# Editing a nanobody against a bacterial carbonic anhydrase

The starting design is a 118-residue nanobody modeled against a bacterial carbonic anhydrase. All structures here are computed rather than measured, so read every effect on binding as a prediction.

Target sequence: MEHLIEGYRVYREKRWPELRALHRSLAQRGQAPQTLVIACADSRVDPATIFNADPGELFVVRNVANLAPPFEEAPGFHGVSAAIEFAVTQLQVQTIVVMGHAQCGGVAAALDDHVRDPHSFLDAWIGLLDTAKERVIHLDGDRHSALEYESIRVTLENLATFPFIQKAMRERDLKLVGMHYGVADGSLELLDTETGDFNPVL

Starting design: QVQLQESGGGLVQAGGSLRLSCAASAAIGRLAAAGWYRQAPGKERAAAAAASGYGSTWAADSVKGRFTISRDNAKNTVYLQMNSLKPEDTAVYYCAAVFWTSGIKAYWGQGTQVTVSS

The two are predicted to dock like this:
Amino acid sequence: MEHLIEGYRVYREKRWPELRALHRSLAQRGQAPQTLVIACADSRVDPATIFNADPGELFVVRNVANLAPPFEEAPGFHGVSAAIEFAVTQLQVQTIVVMGHAQCGGVAAALDDHVRDPHSFLDAWIGLLDTAKERVIHLDGDRHSALEYESIRVTLENLATFPFIQKAMRERDLKLVGMHYGVADGSLELLDTETGDFNPVL
Amino acid sequence: QVQLQESGGGLVQAGGSLRLSCAASAAIGRLAAAGWYRQAPGKERAAAAAASGYGSTWAADSVKGRFTISRDNAKNTVYLQMNSLKPEDTAVYYCAAVFWTSGIKAYWGQGTQVTVSS
């Protein structure tokens, strides 16, 4: 805990003076981010750092393996789906980015052939990758990397099942974008939605 | 340029069945997701069912167990099987589909009337 408090003191001393006017403005007018980022909870892939973003630029959801479930009408405690709804209908973001990454622990867990525990939150959550896993399990090559990319595609298709996303895409050209971040080399790849391939940004 | 076209609507007695189809007039790209919406007289258009290319489906509580969405990826065609129809299912039914294009894009059809008589 002491390490976190010291980090805050450094932030308060070195960053806050430069950010004070921006924070004051955001407190008065509210946030207006143009982008929702769905990213992994992995400690190496913070979207604000990777995208060099200032406060107020990104609305961020983080979870294991950068996933979204398909749309469900039934009410419940759906944290990811509620954040998506808020971003699209209330904040009216222009773009949803799904950012996957290399060496994803959630992807590794999905590929592990362990017996699924029906009382496990993690096993249930990584089950969202089951159909994506079926597409890559027969590959002779690097199945881990293949599922990293497929996790982005399946999340984008699940987002496309949301009625308010379909509406926003039609009426205000909401963009759905896939990205893949290389933890080891800092590379970023962009999903070409026509071909399905990932291409380097640099 | 490419449009979605619904078909299979009509008049049916309560308890009966209909199968709606939605097809693109030409290839747009791979189908990423599809949905069926309905708009009863004097009501807002509401989502009834949806499917993804990875096989997940959902249906609204009011039609769950009676309506089944399915898709034929080779034909870029989406179906809605409606069983045990009730008078309250009377509405214009609209297809929406999302395709992998140069940009992921959503399209809507013009609608098909379904009328369920008592």
């Amino acid at each position: 805990m002491e390490h976190l408090i010291e980090g805050y003191r450094v932030y308060r001393e070195k960053r806050w003076p430069e950010l004070r006017a921006l924070h004051r403005s955001l407190a008065q007018r509210g946030q207006a981010p143009q982008t929702l980022v769905i990213a992994c909870a992995d400690s190496r892939v913070d979207p604000a750092t990777i995208f060099n973003a200032d406060p107020g630029e990104l609305f961020v959801v983080r979870n294991v393996a950068n996933l979204a479930p398909p749309f469900e009408e039934a009410p419940g405690f759906h944290g990811v789906s509620a954040a998506i709804e808020f971003a699209v209908t209330q904040l009216q973001v222009q773009t949803i980015v799904v950012m996957g990454h290399a060496q994803c622990g959630g992807v590794a867990a999905a590929l592990d052939d362990h017996v699924r525990d029906p009382h496990s939150f993690l096993d249930a959550w990584i089950g969202l990758l089951d159909t994506a896993k079926e597409r890559v399990i027969h590959l002779d090559g690097d199945r881990h990397s293949a599922l990293e990319y497929e996790s982005i595609r399946v999340t984008l298709e699940n987002l496309a099942t949301f009625p308010f996303i379909q509406k926003a895409m039609r009426e205000r050209d909401l963009k759905l974008v896939g990205m893949h971040y290389g933890v080891a080399d800092g590379s970023l790849e962009l999903l070409d939605t026509e071909t399905g391939d990932f291409n380097p940004v640099l | 340029q490419v449009q979605l076209q619904e078909s299979g609507g009509g008049l049916v007695q309560a308890g009966g069945s209909l199968r709606l189809s939605c097809a693109a007039s030409a290839a747009i790209g791979r189908l990423a997701a599809a949905g069926w919406y309905r708009q009863a007289p004097g009501k807002e258009r509401a989502a009834a069912a949806a499917a993804s290319g990875y096989g997940s489906t959902w249906a609204a509580d009011s039609v769950k167990g009676r309506f089944t969405i399915s898709r034929d990826n080779a034909k870029n065609t989406v179906y809605l099987q409606m069983n045990s129809l009730k008078p309250e299912d009377t509405a214009v039914y609209y297809c929406a589909a999302v395709f992998w294009t140069s940009g992921i894009k959503a399209y809507w059809g013009q609608g098909t009337q379904v009328t369920v008589s008592s």

Numbering runs sequentially along each chain, not by an antibody scheme. The binder sits across a largely helical surface. Its CDR2 places Y54 among target residues from T131 to E157, and W58 against the target's F71 loop. Its CDR3 reaches target L156, M169, L176 and T193, while its framework meets target P163 and Q166.

Each design edits the reference, meaning the best binder so far.

## Design 1

Problem: Is W100K+T101S predicted to compromise binding?

Solution: Yes, severely. In the reference, W100 of CDR3 lies against target R153, L156, E157, L191 and T193 and hydrogen-bonds to E157, while the T101 backbone bonds to target T193 and E194. The variant has no reliable placement. Lysine may cover this broad patch poorly, though the edits are not separated.

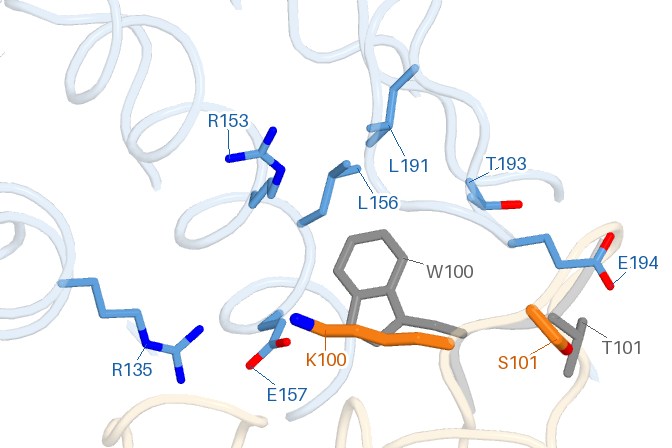
W100K+T101S overlaid on the earlier pose near target L156, E157 and T193, with old side chains gray, new ones orange and target residues blue. Each close-up shows one of several predicted models, with close polar atoms joined by dashes; some don't hold up in repeat predictions, and the text doesn't count them.

## Design 2

Problem: Does W58F+T101R weaken or strengthen predicted binding?

Solution: It weakens it. F58 keeps tryptophan's contacts with target F71 and E73 and adds E72. R101 only grazes target T193 and E194, without the earlier backbone bonds. Either the smaller ring or the long, charged arginine could be responsible.

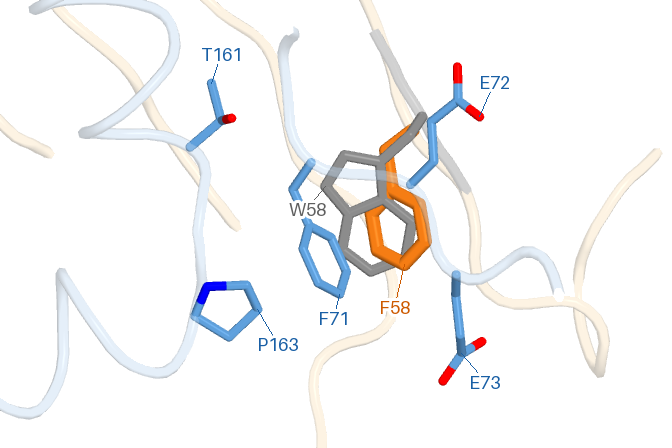
W58F beside target F71, E72 and E73.

## Design 3

Problem: Is the Y54K+G103D variant expected to bind less well than the reference?

Solution: Yes, far less well, and its position is uncertain. Y54 normally nestles among target T131, A132, R153 and V154, hydrogen-bonding to R135 and E150. Lysine brings positive charge and no ring to this arginine-flanked site. Aspartate may also strain CDR3, where the G103 backbone bonds to target T193.

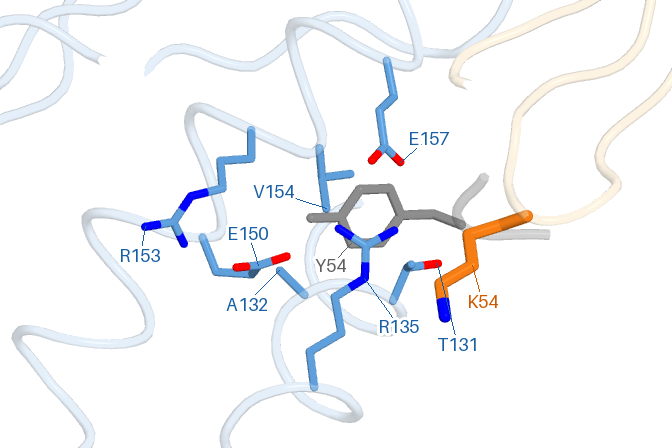
Y54K among target R135, E150, R153 and V154.

## Design 4

Problem: With A32N+A96N, is modeled binding tightened or loosened?

Solution: Greatly loosened, by the look of it, with no dependable pose. A32 in CDR1 rests against target E157, and A96 at the base of CDR3 brushes target Q166. Larger, polar asparagines may crowd either spot.

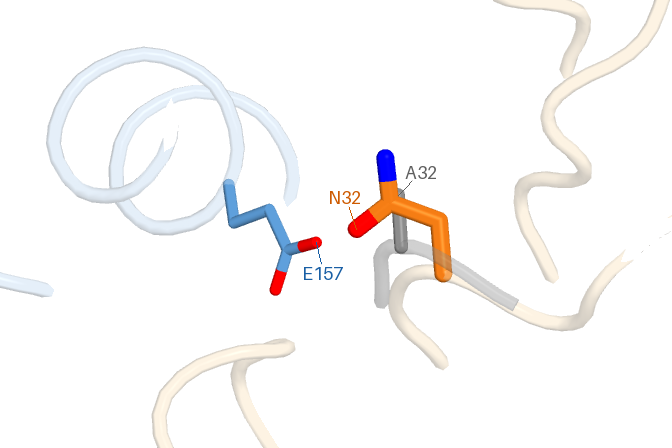
A32N overlaid on the earlier pose beside target E157.

## Design 5

Problem: Is W58N+S102H expected to compromise binding?

Solution: Yes, heavily, and no convincing complex emerges. Asparagine removes the ring that lies against target F71 and E73, while histidine adds bulk where S102 skims target T193 and E194. The missing ring is a plausible but unisolated cause.

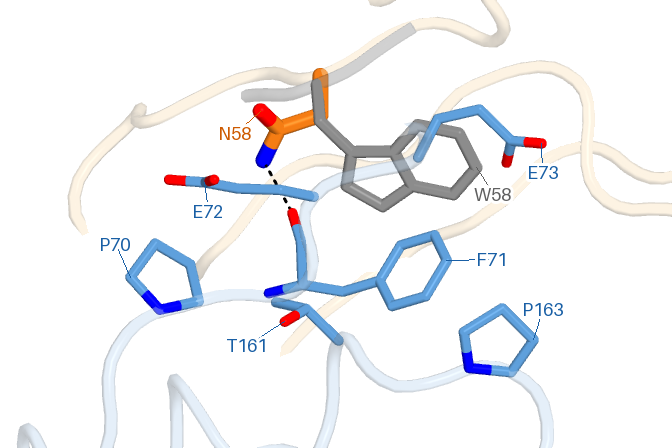
W58N near target F71, E73 and P163.

## Design 6

Problem: Does I104S+K105A weaken or strengthen computed binding?

Solution: It weakens it sharply. I104 in CDR3 contacts target M169, L176 and T193, whereas serine only brushes M169. Binder W100 also trades target R153 and L191 for L176, and T101 loses its bond to target E194. Position 105 is marginal before and after, suggesting that lost hydrophobic packing at 104 matters more.

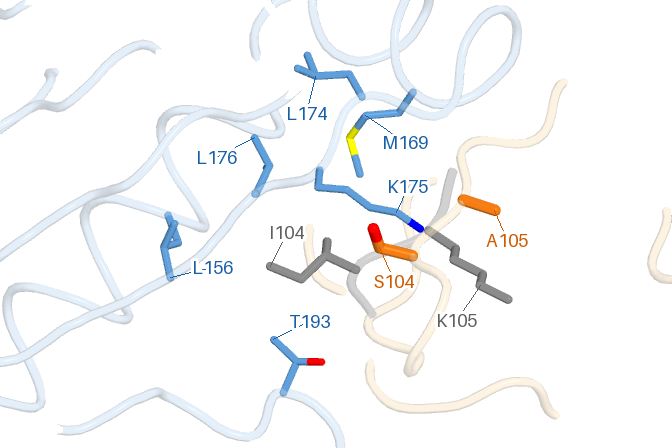
I104S+K105A near target M169, L176 and T193.

## Design 7

Problem: Is the W100L+T101S variant predicted to bind less well than the reference?

Solution: Yes, much less well, with no settled pose. Leucine is hydrophobic but lacks tryptophan's flat face and its hydrogen bond to target E157. T101S also appears in design 1, so it could contribute to both losses.

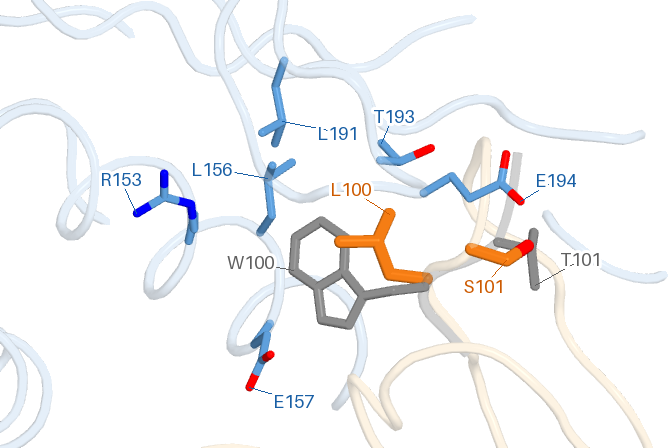
W100L+T101S overlaid on the earlier pose near target E157, L191 and T193.

## Design 8

Problem: With T101G+S102G, is predicted binding tightened or loosened?

Solution: Tightened, it seems, and this becomes the reference. Position 101 gives up its backbone bonds to target T193 and E194, and both glycines touch the target only lightly. These contacts do not explain the gain; glycine may let CDR3 turn with less strain.

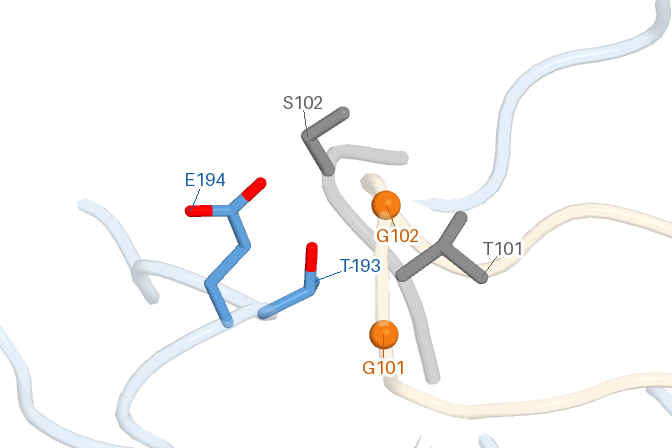
T101G+S102G beside target T193 and E194.

## Design 9

Problem: Is W100Y+I104F predicted to compromise binding?

Solution: No, it strengthens it, and both edits join the glycines in the new reference. Y100 lets go of target R153 and L156 but retains L191, T193 and the hydrogen bond to E157, adding a backbone bond to T193. F104 meets target L156, L176 and T193, as isoleucine does in the preceding reference. Its larger ring may fill this hydrophobic patch better, but the credit belongs to the pair.

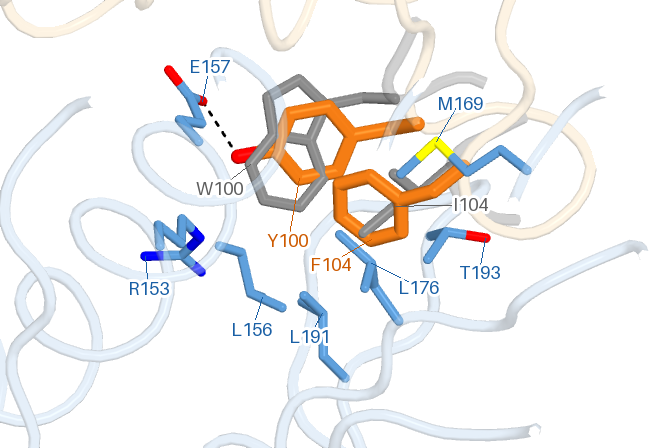
W100Y+I104F among target L156, E157, L176 and T193.

## Design 10

Problem: Does G29F+K105R weaken or strengthen modeled binding?

Solution: It weakens it drastically, leaving no trustworthy pose. Neither G29 in CDR1 nor K105 in CDR3 has a steady target contact, so the cause may be indirect. Phenylalanine could disturb a loop shape that needs glycine.

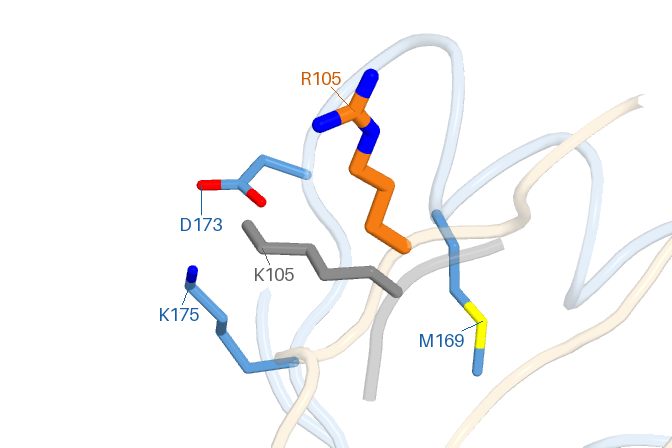
K105R overlaid on the earlier pose near target M169, D173 and K175.

## Design 11

Problem: Is the I28N+K105R variant expected to bind less well than the reference?

Solution: Yes, less well. Position 28 stays clear of the target, R105 just reaches target M169, and binder S56 loses its hydrogen bond to target N158. Asparagine may unsettle CDR1. The milder loss with the same K105R points toward G29F in design 10.

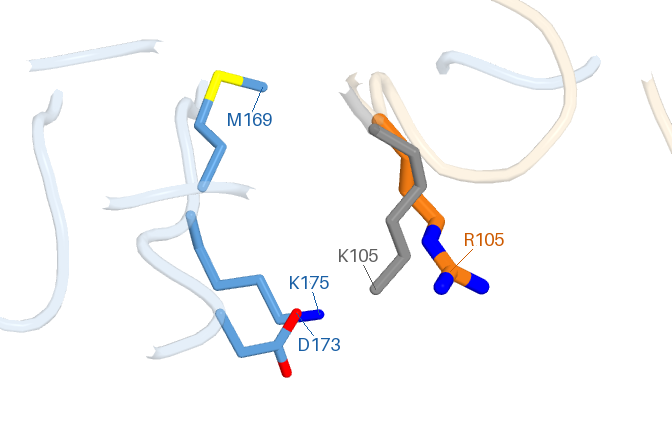
K105R near target M169, D173 and K175.

## Design 12

Problem: With A50L+Y100T, is computed binding tightened or loosened?

Solution: Loosened, apparently. Threonine still touches target E157 but loses tyrosine's hydrogen bonds and its reach to L191 and T193. In CDR2, L50 meets target F71 and P163 instead of T161, and binder A47 loses contact with P163. Lost coverage at 100 and crowding at 50 are both plausible.

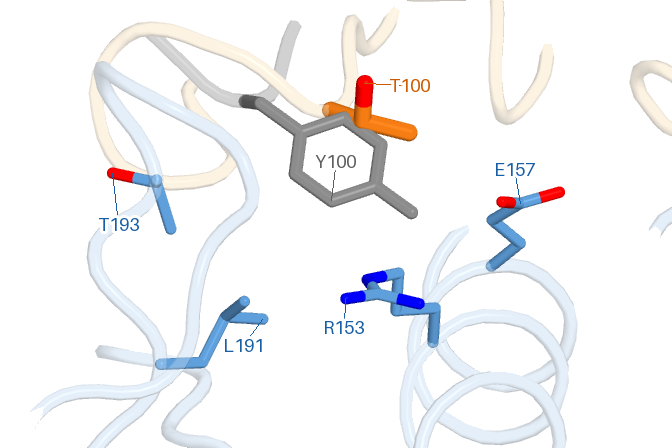
Y100T near target E157, L191 and T193.

## Design 13

Problem: Is S52A+Y54K expected to compromise binding?

Solution: Yes, severely, and the placement is unreliable. Alanine removes a hydroxyl beside target E157, and lysine removes the tyrosine ring and its bond to target E150. Y54K also features in design 3, making it the likelier cause.

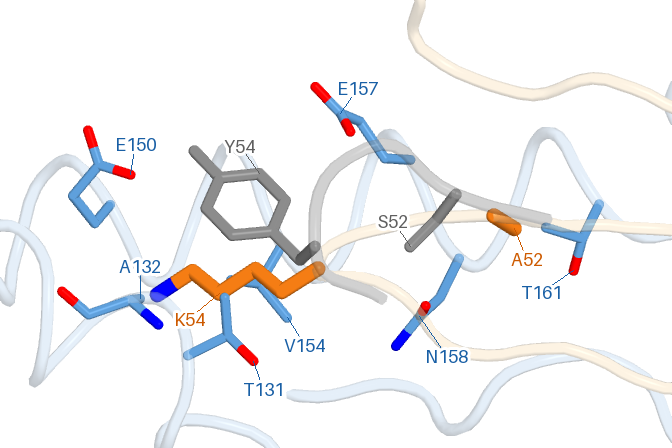
S52A+Y54K overlaid on the earlier pose near target E150, V154 and E157.

## Design 14

Problem: Does A32P+Y107Q weaken or strengthen predicted binding?

Solution: It weakens it greatly. Proline still meets target E157, and position 107 in CDR3 stays off the interface. Yet binder A50 loses target T161, while S56 and W58 lose hydrogen bonds to target N158 and T161. A rigid proline or a missing tyrosine may shift the loops.

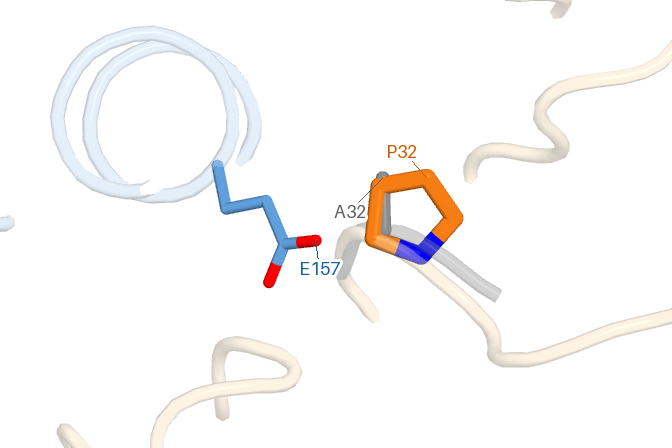
A32P beside target E157.

## Design 15

Problem: Is the G29F+T57R variant predicted to bind less well than the reference?

Solution: Yes, far less well, without a credible pose. Neither G29 nor T57 in CDR2 steadily touches the target, so direct contacts offer no explanation. The parallel with design 10 again suggests that CDR1 tolerates phenylalanine poorly here.

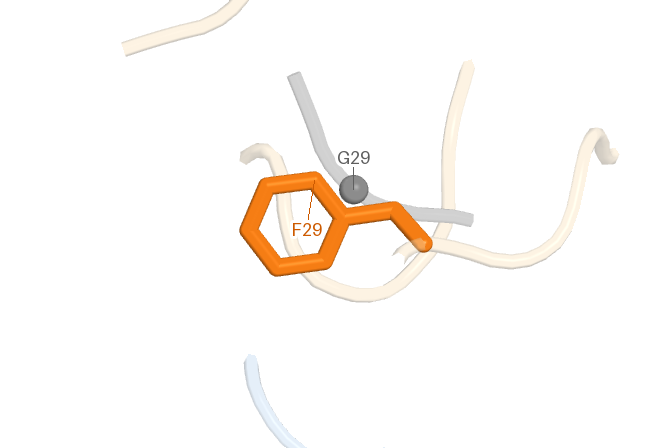
G29F, with no target residue close enough to draw.

## What this target wants

The best is design 9, carrying W100Y+T101G+S102G+I104F. It is predicted to bind far better than the start, with a confidently modeled interface.

Final design: QVQLQESGGGLVQAGGSLRLSCAASAAIGRLAAAGWYRQAPGKERAAAAAASGYGSTWAADSVKGRFTISRDNAKNTVYLQMNSLKPEDTAVYYCAAVFYGGGFKAYWGQGTQVTVSS

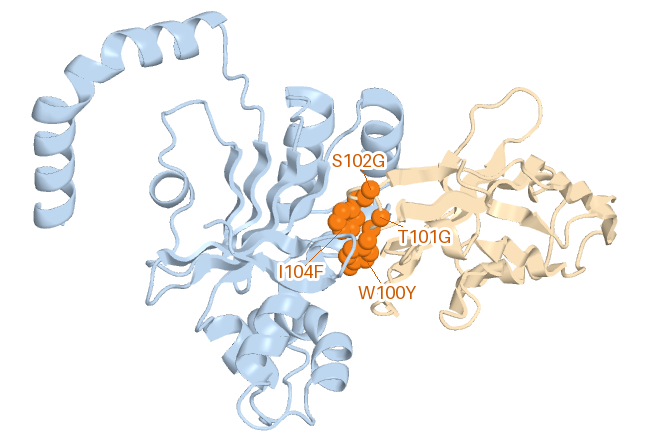
The final complex, with the target pale blue, the binder pale orange and side chains that differ from the start as orange spheres.

The predictions favor aromatic residues at the binder's main contacts: Y54 between the target helices bearing R135 and E150, W58 against target F71 and P163, and Y100 spanning target E157 to L191. At 100, a ring that can also donate a hydrogen bond seems best. Position 104 appears to need a large hydrophobic side chain against target L156 and L176.

Around these anchors, the predictions favor glycines at 101 to 103 beside target T193 and E194, and small residues at 29, 32 and 50. They argue against lysine at 54, nonaromatic replacements at 58 or 100, serine at 104, and bulky or rigid substitutions in CDR1, even away from the target. Because every edit comes paired, each single-position preference remains an inference.